# Tuning a minibinder against ribosomal protein uL13

Our target was the large ribosomal subunit protein uL13 from the DPANN group.

Target sequence: MIVNADGAILGRLASKIAKELLRGENVIVVNSEKIVISGNPEAIFKRFHEKKDRGYSSKGPFYPKYPDRILVRSIRGMLPYKKEKGKKALKKLKVYYGNPDNLKGEKISKTSEDLECKFVNLEQVCKKLGAKLG

Starting binder: SEEEDDDEEDYDPEEYEENKRFLKYLEEVGVENLSESQRDIAYDFAALFFAPYRNLMRKFLKLFDKVE

Every structure here was computed, and every shift in binding reflects how a model judged the predicted interface, so nothing was measured.

## E2D/I41V/Y43F/A47V

According to the structural model, our first candidate, E2D/I41V/Y43F/A47V, decreased binding relative to the starting design, which remained the reference.

Look at the binder's second helix. V41 no longer reached target C117, F43 traded target R12 for S15 and M78, and V47 lost the backbone hydrogen bond to target S74. A branched valine may crowd a spot that suited alanine, although we cannot separate these changes. Position 2 had no lasting contact either way.

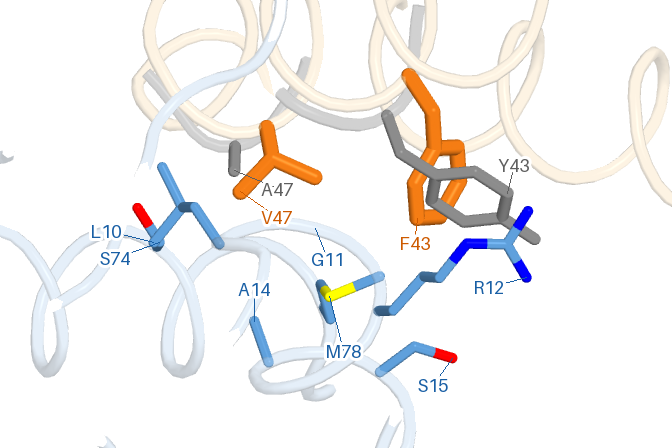
A47V and Y43F near target L10, G11, R12, S15, S74 and M78, with old side chains gray, new ones orange and target residues blue. These views use one predicted model apiece and draw its polar contacts as dashes; the description keeps to bonds found in a majority of the models.

## D5Y/N19A/F45Y/L61M

According to the prediction, D5Y/N19A/F45Y/L61M bound better than the reference, and we carried all four changes forward.

Binder F45 had rested against target R47. Tyrosine kept that packing and added a hydrogen bond, a plausible benefit of its hydroxyl. M61 lay against target M78 as leucine had, while Y5 and A19 had no steady partner. Elsewhere, binder Y43 reached M78 and binder D65 paired with target K19.

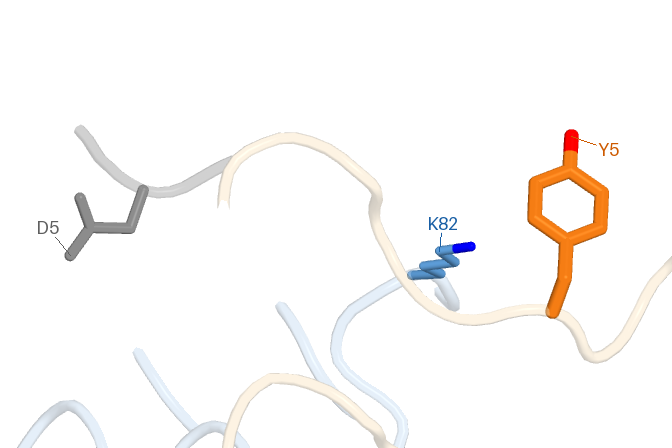
D5Y near target K82, with the old binder laid onto the new pose.

## E15D/D44Q/R54M

E15D/D44Q/R54M likely disfavored complex formation, and strongly, so the reference stood.

The model could not place this candidate reliably, so consider what was replaced. Binder D44, in the second helix, had hydrogen-bonded to the backbone of target G11 and S38. Such backbone groups suit a short carboxylate, and glutamine may be too long. Binder E15 had formed salt bridges with target R47 and K51, and binder R54 had leaned on target P80 and Y81. Any of the three could have mattered.

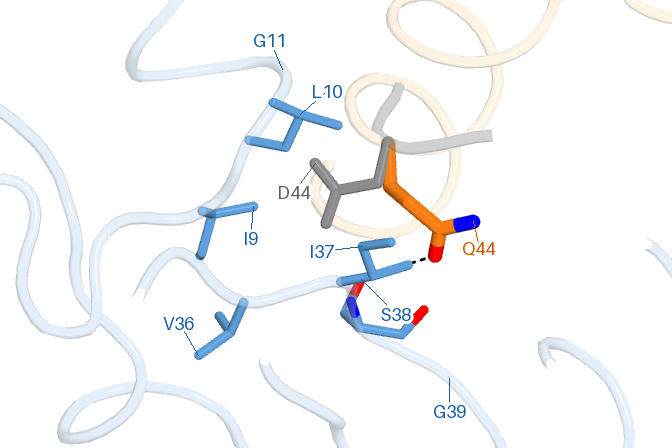
D44Q beside target I9, L10, G11, I37 and S38.

## D7F/Y11E/E36A/S37T

With D7F/Y11E/E36A/S37T, the binder was predicted to hold the target less firmly, and we kept the reference.

In the N-terminal loop, F7 found target P64 and R73, while position 11 stayed free. In the second helix, T37 preserved the contact with target C117, but A36 gave up salt bridges to target R12 and K110. Binder R39 also came close to R12, so the charge balance there may have suffered.

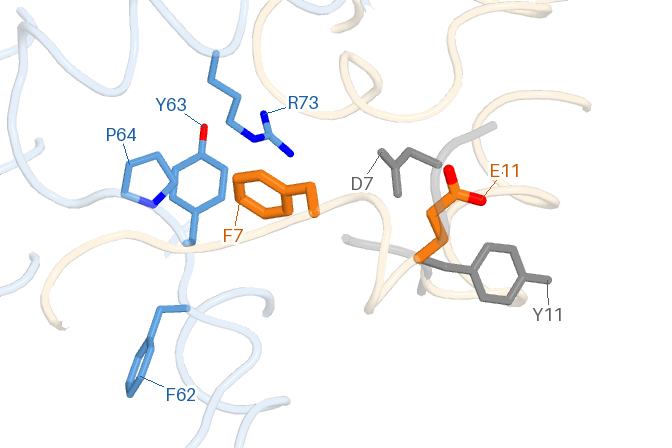
D7F and Y11E near target F62, Y63, P64 and R73, with the old binder laid onto the new pose.

## D7N/I41V/Y45P/E68D

Against the target, D7N/I41V/Y45P/E68D performed far worse than the reference in the model, and was dropped.

Proline at binder position 45 erased both the packing and the hydrogen bond with target R47. It also lacks the backbone NH that a helix needs, making it my main suspect. V41 lost target S38 and G39. N7 remained peripheral, and a new salt bridge from D68 to target R12 did not compensate.

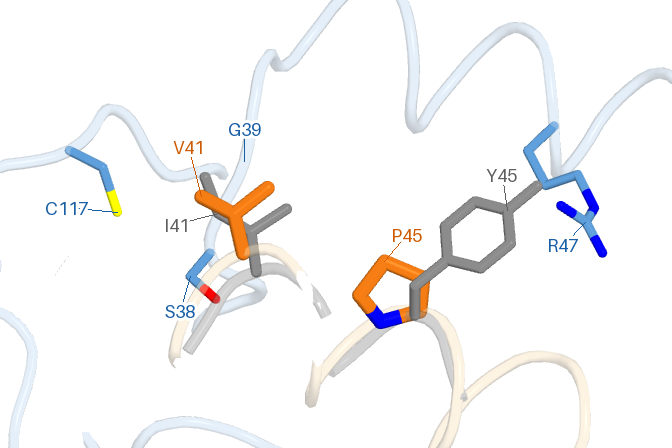
I41V and Y45P near target S38, G39, R47 and C117.

## E4D/D10E/A42K

According to the structural model, E4D/D10E/A42K increased binding, and this candidate became the reference.

The contacts explain little here. Binder D4 and K42 had no steady partners, and E10 exchanged a salt bridge with target R76 for glancing contact with F62 and R73. Binder A47 did settle against target L10, so the benefit may have been indirect.

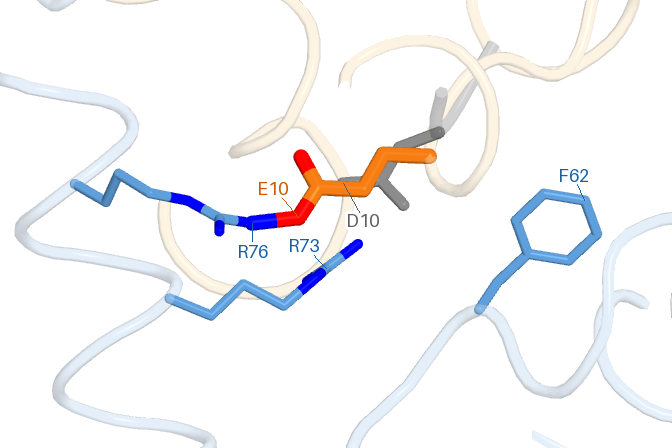
D10E near target F62, R73 and R76.

## E8S/Y11W/E15V

According to the prediction, E8S/Y11W/E15V bound about as well as the reference, which we retained.

Binder E15, in the first helix, had paired with target R47 and K51 and hydrogen-bonded to Y63. Valine surrendered all that and touched target K52 instead. In the loop, S8 only grazed target R76, and W11 found nothing. Those salt bridges thus seemed dispensable, at least in this combination.

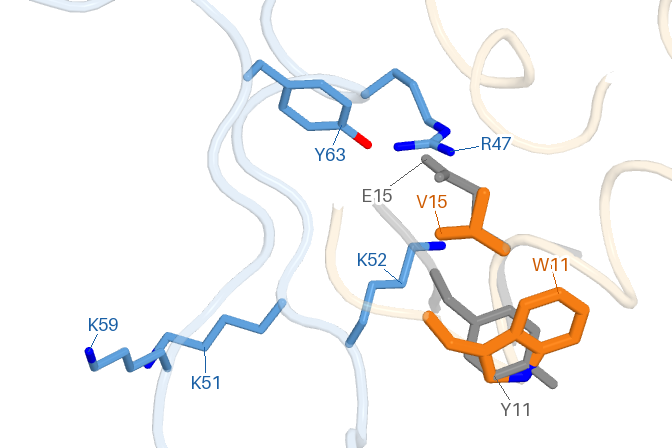
E15V and Y11W near target R47, K51, K52, K59 and Y63.

## E2D/Y5D/K42A

E2D/Y5D/K42A likely disfavored complex formation, leaving the reference in place.

Binder Y5 had only brushed target R76, and none of the new residues engaged the target. Notice, though, that restoring A42 coincided with binder A47 leaving target L10. Perhaps K42 helped seat the second helix, but this candidate did not isolate it.

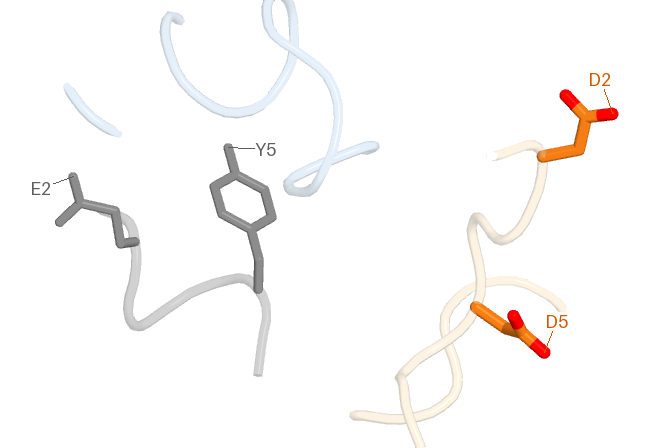
Y5D and E2D, with the old binder laid onto the new pose and no target residue close enough to draw.

## Y11E/E36Q/D44L/M61F

With Y11E/E36Q/D44L/M61F, the binder's predicted hold on the target was far weaker, and none of these changes survived.

Again there was no trustworthy placement. Leucine cannot make binder D44's hydrogen bonds to target G11 and S38. The other changes altered a light touch on target F62, a salt bridge to K110 and packing on M78. Still, both candidates that replaced D44 lost a reliable pose, which suggests it was an anchor.

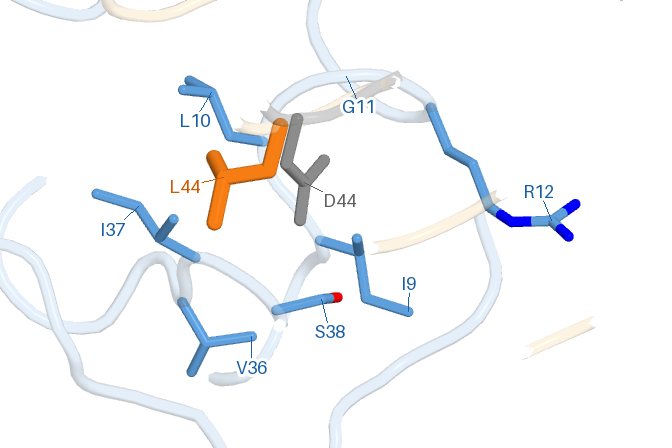
D44L near target L10, G11, I37 and S38, with the variant laid onto the earlier design's pose.

## D4Y/I41L/F49T

Against the target, D4Y/I41L/F49T was computed to perform far worse than the reference, so we set it aside.

Binder F49, late in the second helix, had packed against target R47, F48 and Y63. Threonine touched K51 and made a backbone hydrogen bond to Y63, but was probably too small to cover that aromatic patch. L41 lost target G39, while Y4 picked up target Y81.

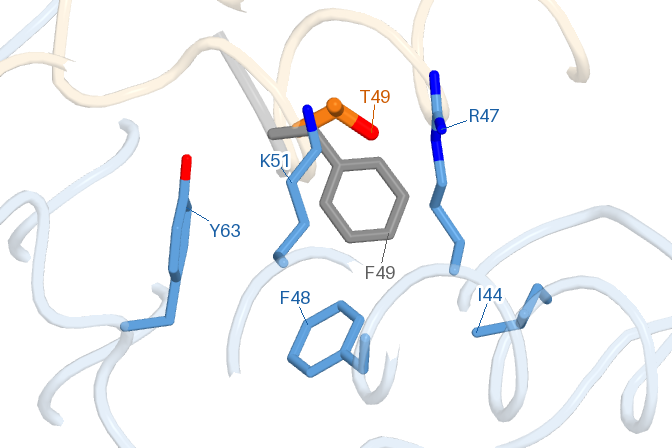
F49T among target I44, R47, F48, K51 and Y63.

## E15K/D40Q/Y45F

According to the structural model, E15K/D40Q/Y45F decreased binding, and the reference stayed.

Each change removed a polar link to a basic side chain. Q40 kept target L115 but lost the salt bridges to R12 and K110. F45 lost the hydrogen bond to target R47. K15 paired with target E50, yet brought positive charge next to R47, a possible repulsion that valine had avoided.

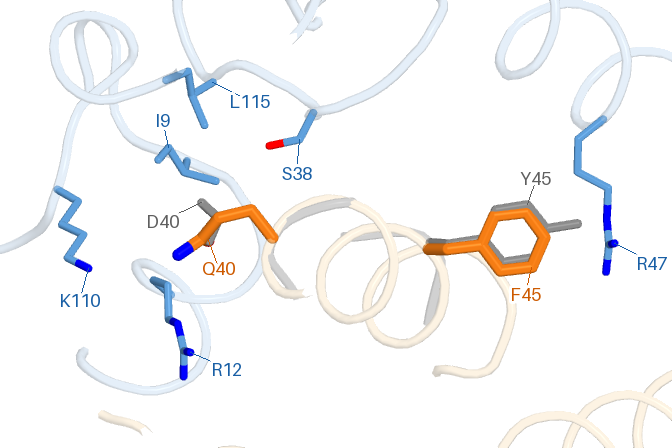
D40Q and Y45F near target R12, R47, K110 and L115.

## Y45F/L48F/A51K/D65Q

According to the prediction, Y45F/L48F/A51K/D65Q bound far worse than the reference and was discarded.

Binder L48 had nestled against target L10, I37 and F48. Phenylalanine kept these and reached I70, so broader contact did not rescue this candidate. K51, in the following loop, lost alanine's contact with target R73, perhaps through like-charge repulsion. The hydrogen bond to target R47 and the salt bridge to target K19 also disappeared, through F45 and Q65 respectively.

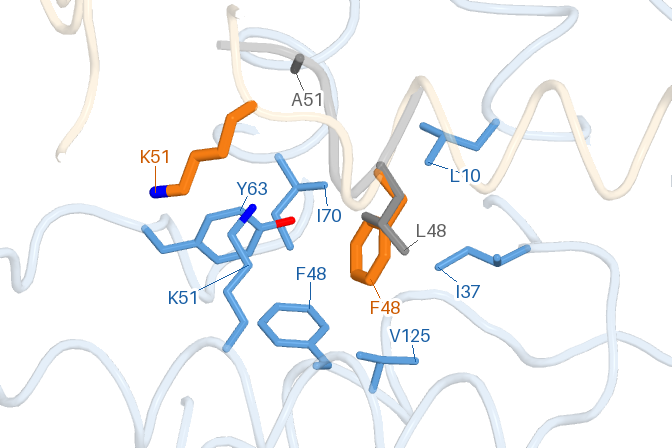
L48F and A51K near target L10, I37, F48, Y63 and I70.

## D4W/I41L/R54Y

D4W/I41L/R54Y likely disfavored complex formation, so the reference was unchanged.

In the third helix, binder R54 had lain against target Y81, whereas tyrosine only skimmed G77, L79 and Y81. Arginine's flexible chain may fit there better. L41 and neighboring binder S37 both lost target C117, and W4 scarcely met target K82.

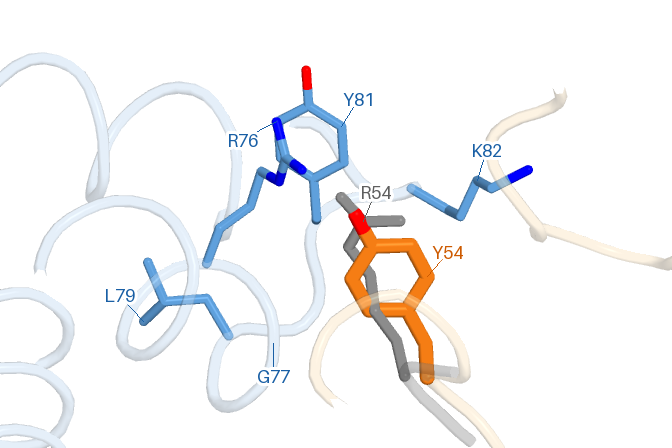
R54Y near target R76, G77, L79, Y81 and K82.

## Y5D/D6V/F22L/E36Y

With Y5D/D6V/F22L/E36Y, the binder was predicted to hold the target more firmly, giving us a new reference.

D5 now rested on target K82, V6 grazed it, and L22 stayed off the interface. Y36 gave up the salt bridge to target K110, so that pairing was not essential. Meanwhile, binder D40 lost its bridge to target R12 but reached I9, and binder Y43 and F64 engaged R12. That resettling may explain the gain. Remember that Y5D had also appeared in a losing candidate, so it earned no credit alone.

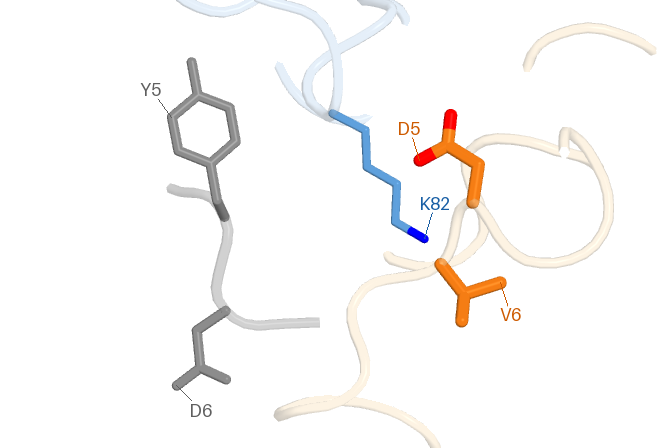
Y5D and D6V near target K82, with the old binder laid onto the new pose.

## V6I/E9K/D12F/F49E

Against the target, V6I/E9K/D12F/F49E performed worse than the reference in the prediction, and we did not keep it.

E49 formed salt bridges with target R47 and K51 but abandoned target F48, just as threonine had. Charge pairing apparently could not replace the ring. In the loop, F12 swapped a salt bridge with target R54 for packing on R54, G60 and P61. I6 and K9 had little or no contact.

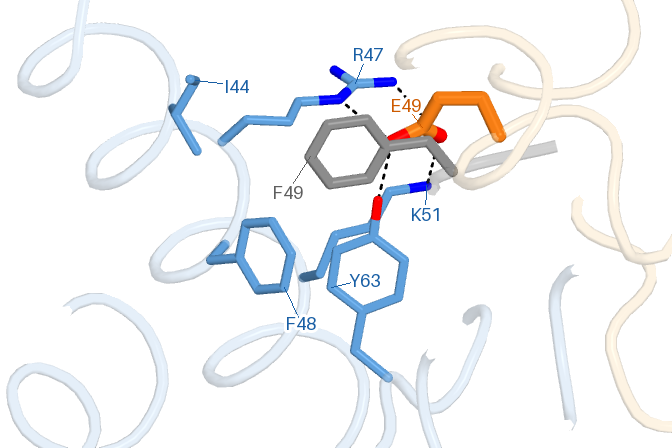
F49E among target I44, R47, F48, K51 and Y63.

## E15A/Y43E/M57R/D65N

According to the structural model, E15A/Y43E/M57R/D65N sharply decreased binding, and the reference held.

Binder Y43 had spread across target G11, R12, S15 and M78, hydrogen-bonding to S15. Glutamate merely brushed R12, so this surface probably needed a broad ring. R57 lost target G77, N65 lost the salt bridge to target K19, and A15 lost those to target R47 and K51.

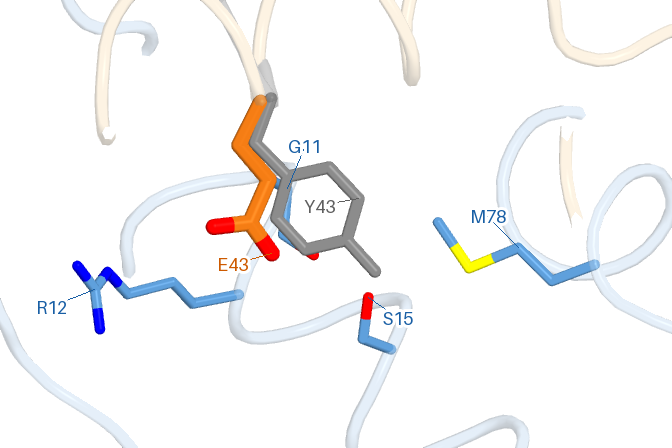
Y43E near target G11, R12, S15 and M78.

## D4E/E14D/E18P/F64L

According to the prediction, D4E/E14D/E18P/F64L bound far worse than the reference and was not adopted.

In the first helix, the shorter D14 lost its salt bridge to target R54. P18 lost the bridge to target R47 and may have distorted the helix. Backbone hydrogen bonds also vanished between binder position 4 and target K82, and between binder position 64 and target R12.

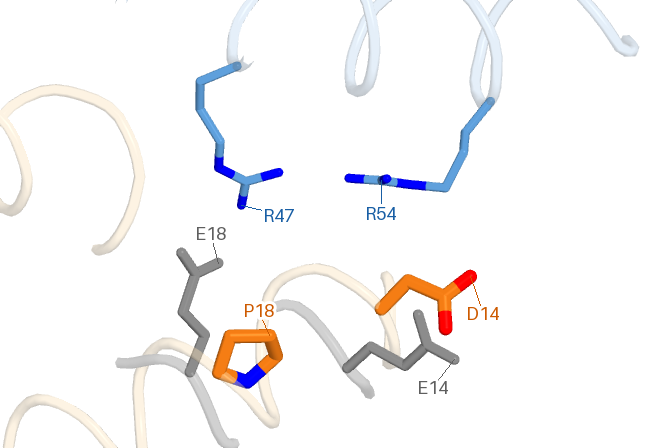
E14D and E18P near target R47 and R54.

## The resulting design

The best design carried E4D/D6V/D10E/N19A/F22L/E36Y/A42K/F45Y/L61M, with position 5 back at aspartate. It was predicted to bind far better than the start, through a confidently modelled interface.

Final binder: SEEDDVDEEEYDPEEYEEAKRLLKYLEEVGVENLSYSQRDIKYDYAALFFAPYRNLMRKFMKLFDKVE

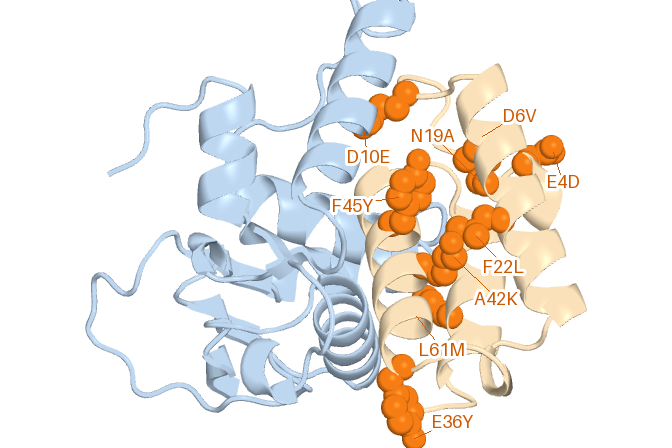
The whole final complex, with the target pale blue, the binder pale orange and side chains that differ from the start as orange spheres.

So what did this target want? Changes always came in groups, so these lessons are inferences. The predictions favored a well-seated second helix, with binder D44 bonding to the backbone of target G11 and S38. Around it, they favored I41 against target G39 and C117, tyrosine at 43 over S15 and M78, and tyrosine at 45 beside R47. They also favored a small A47, leucine at 48 and an aromatic F49 along the patch formed by target L10, I37 and F48.

Toward the edges, the predictions favored acids facing basic residues: binder E14 with target R54, E18 with R47, D40 with K110 and D65 with K19. The acids at binder positions 15 and 36 were more negotiable. The third helix fared best with R54 against target Y81 and methionines at 57 and 61 against M78.

By these predictions, you should avoid replacing D44, putting proline inside the helices, trading the rings at 43 or 49 for polar side chains, and placing lysine beside the target's arginines.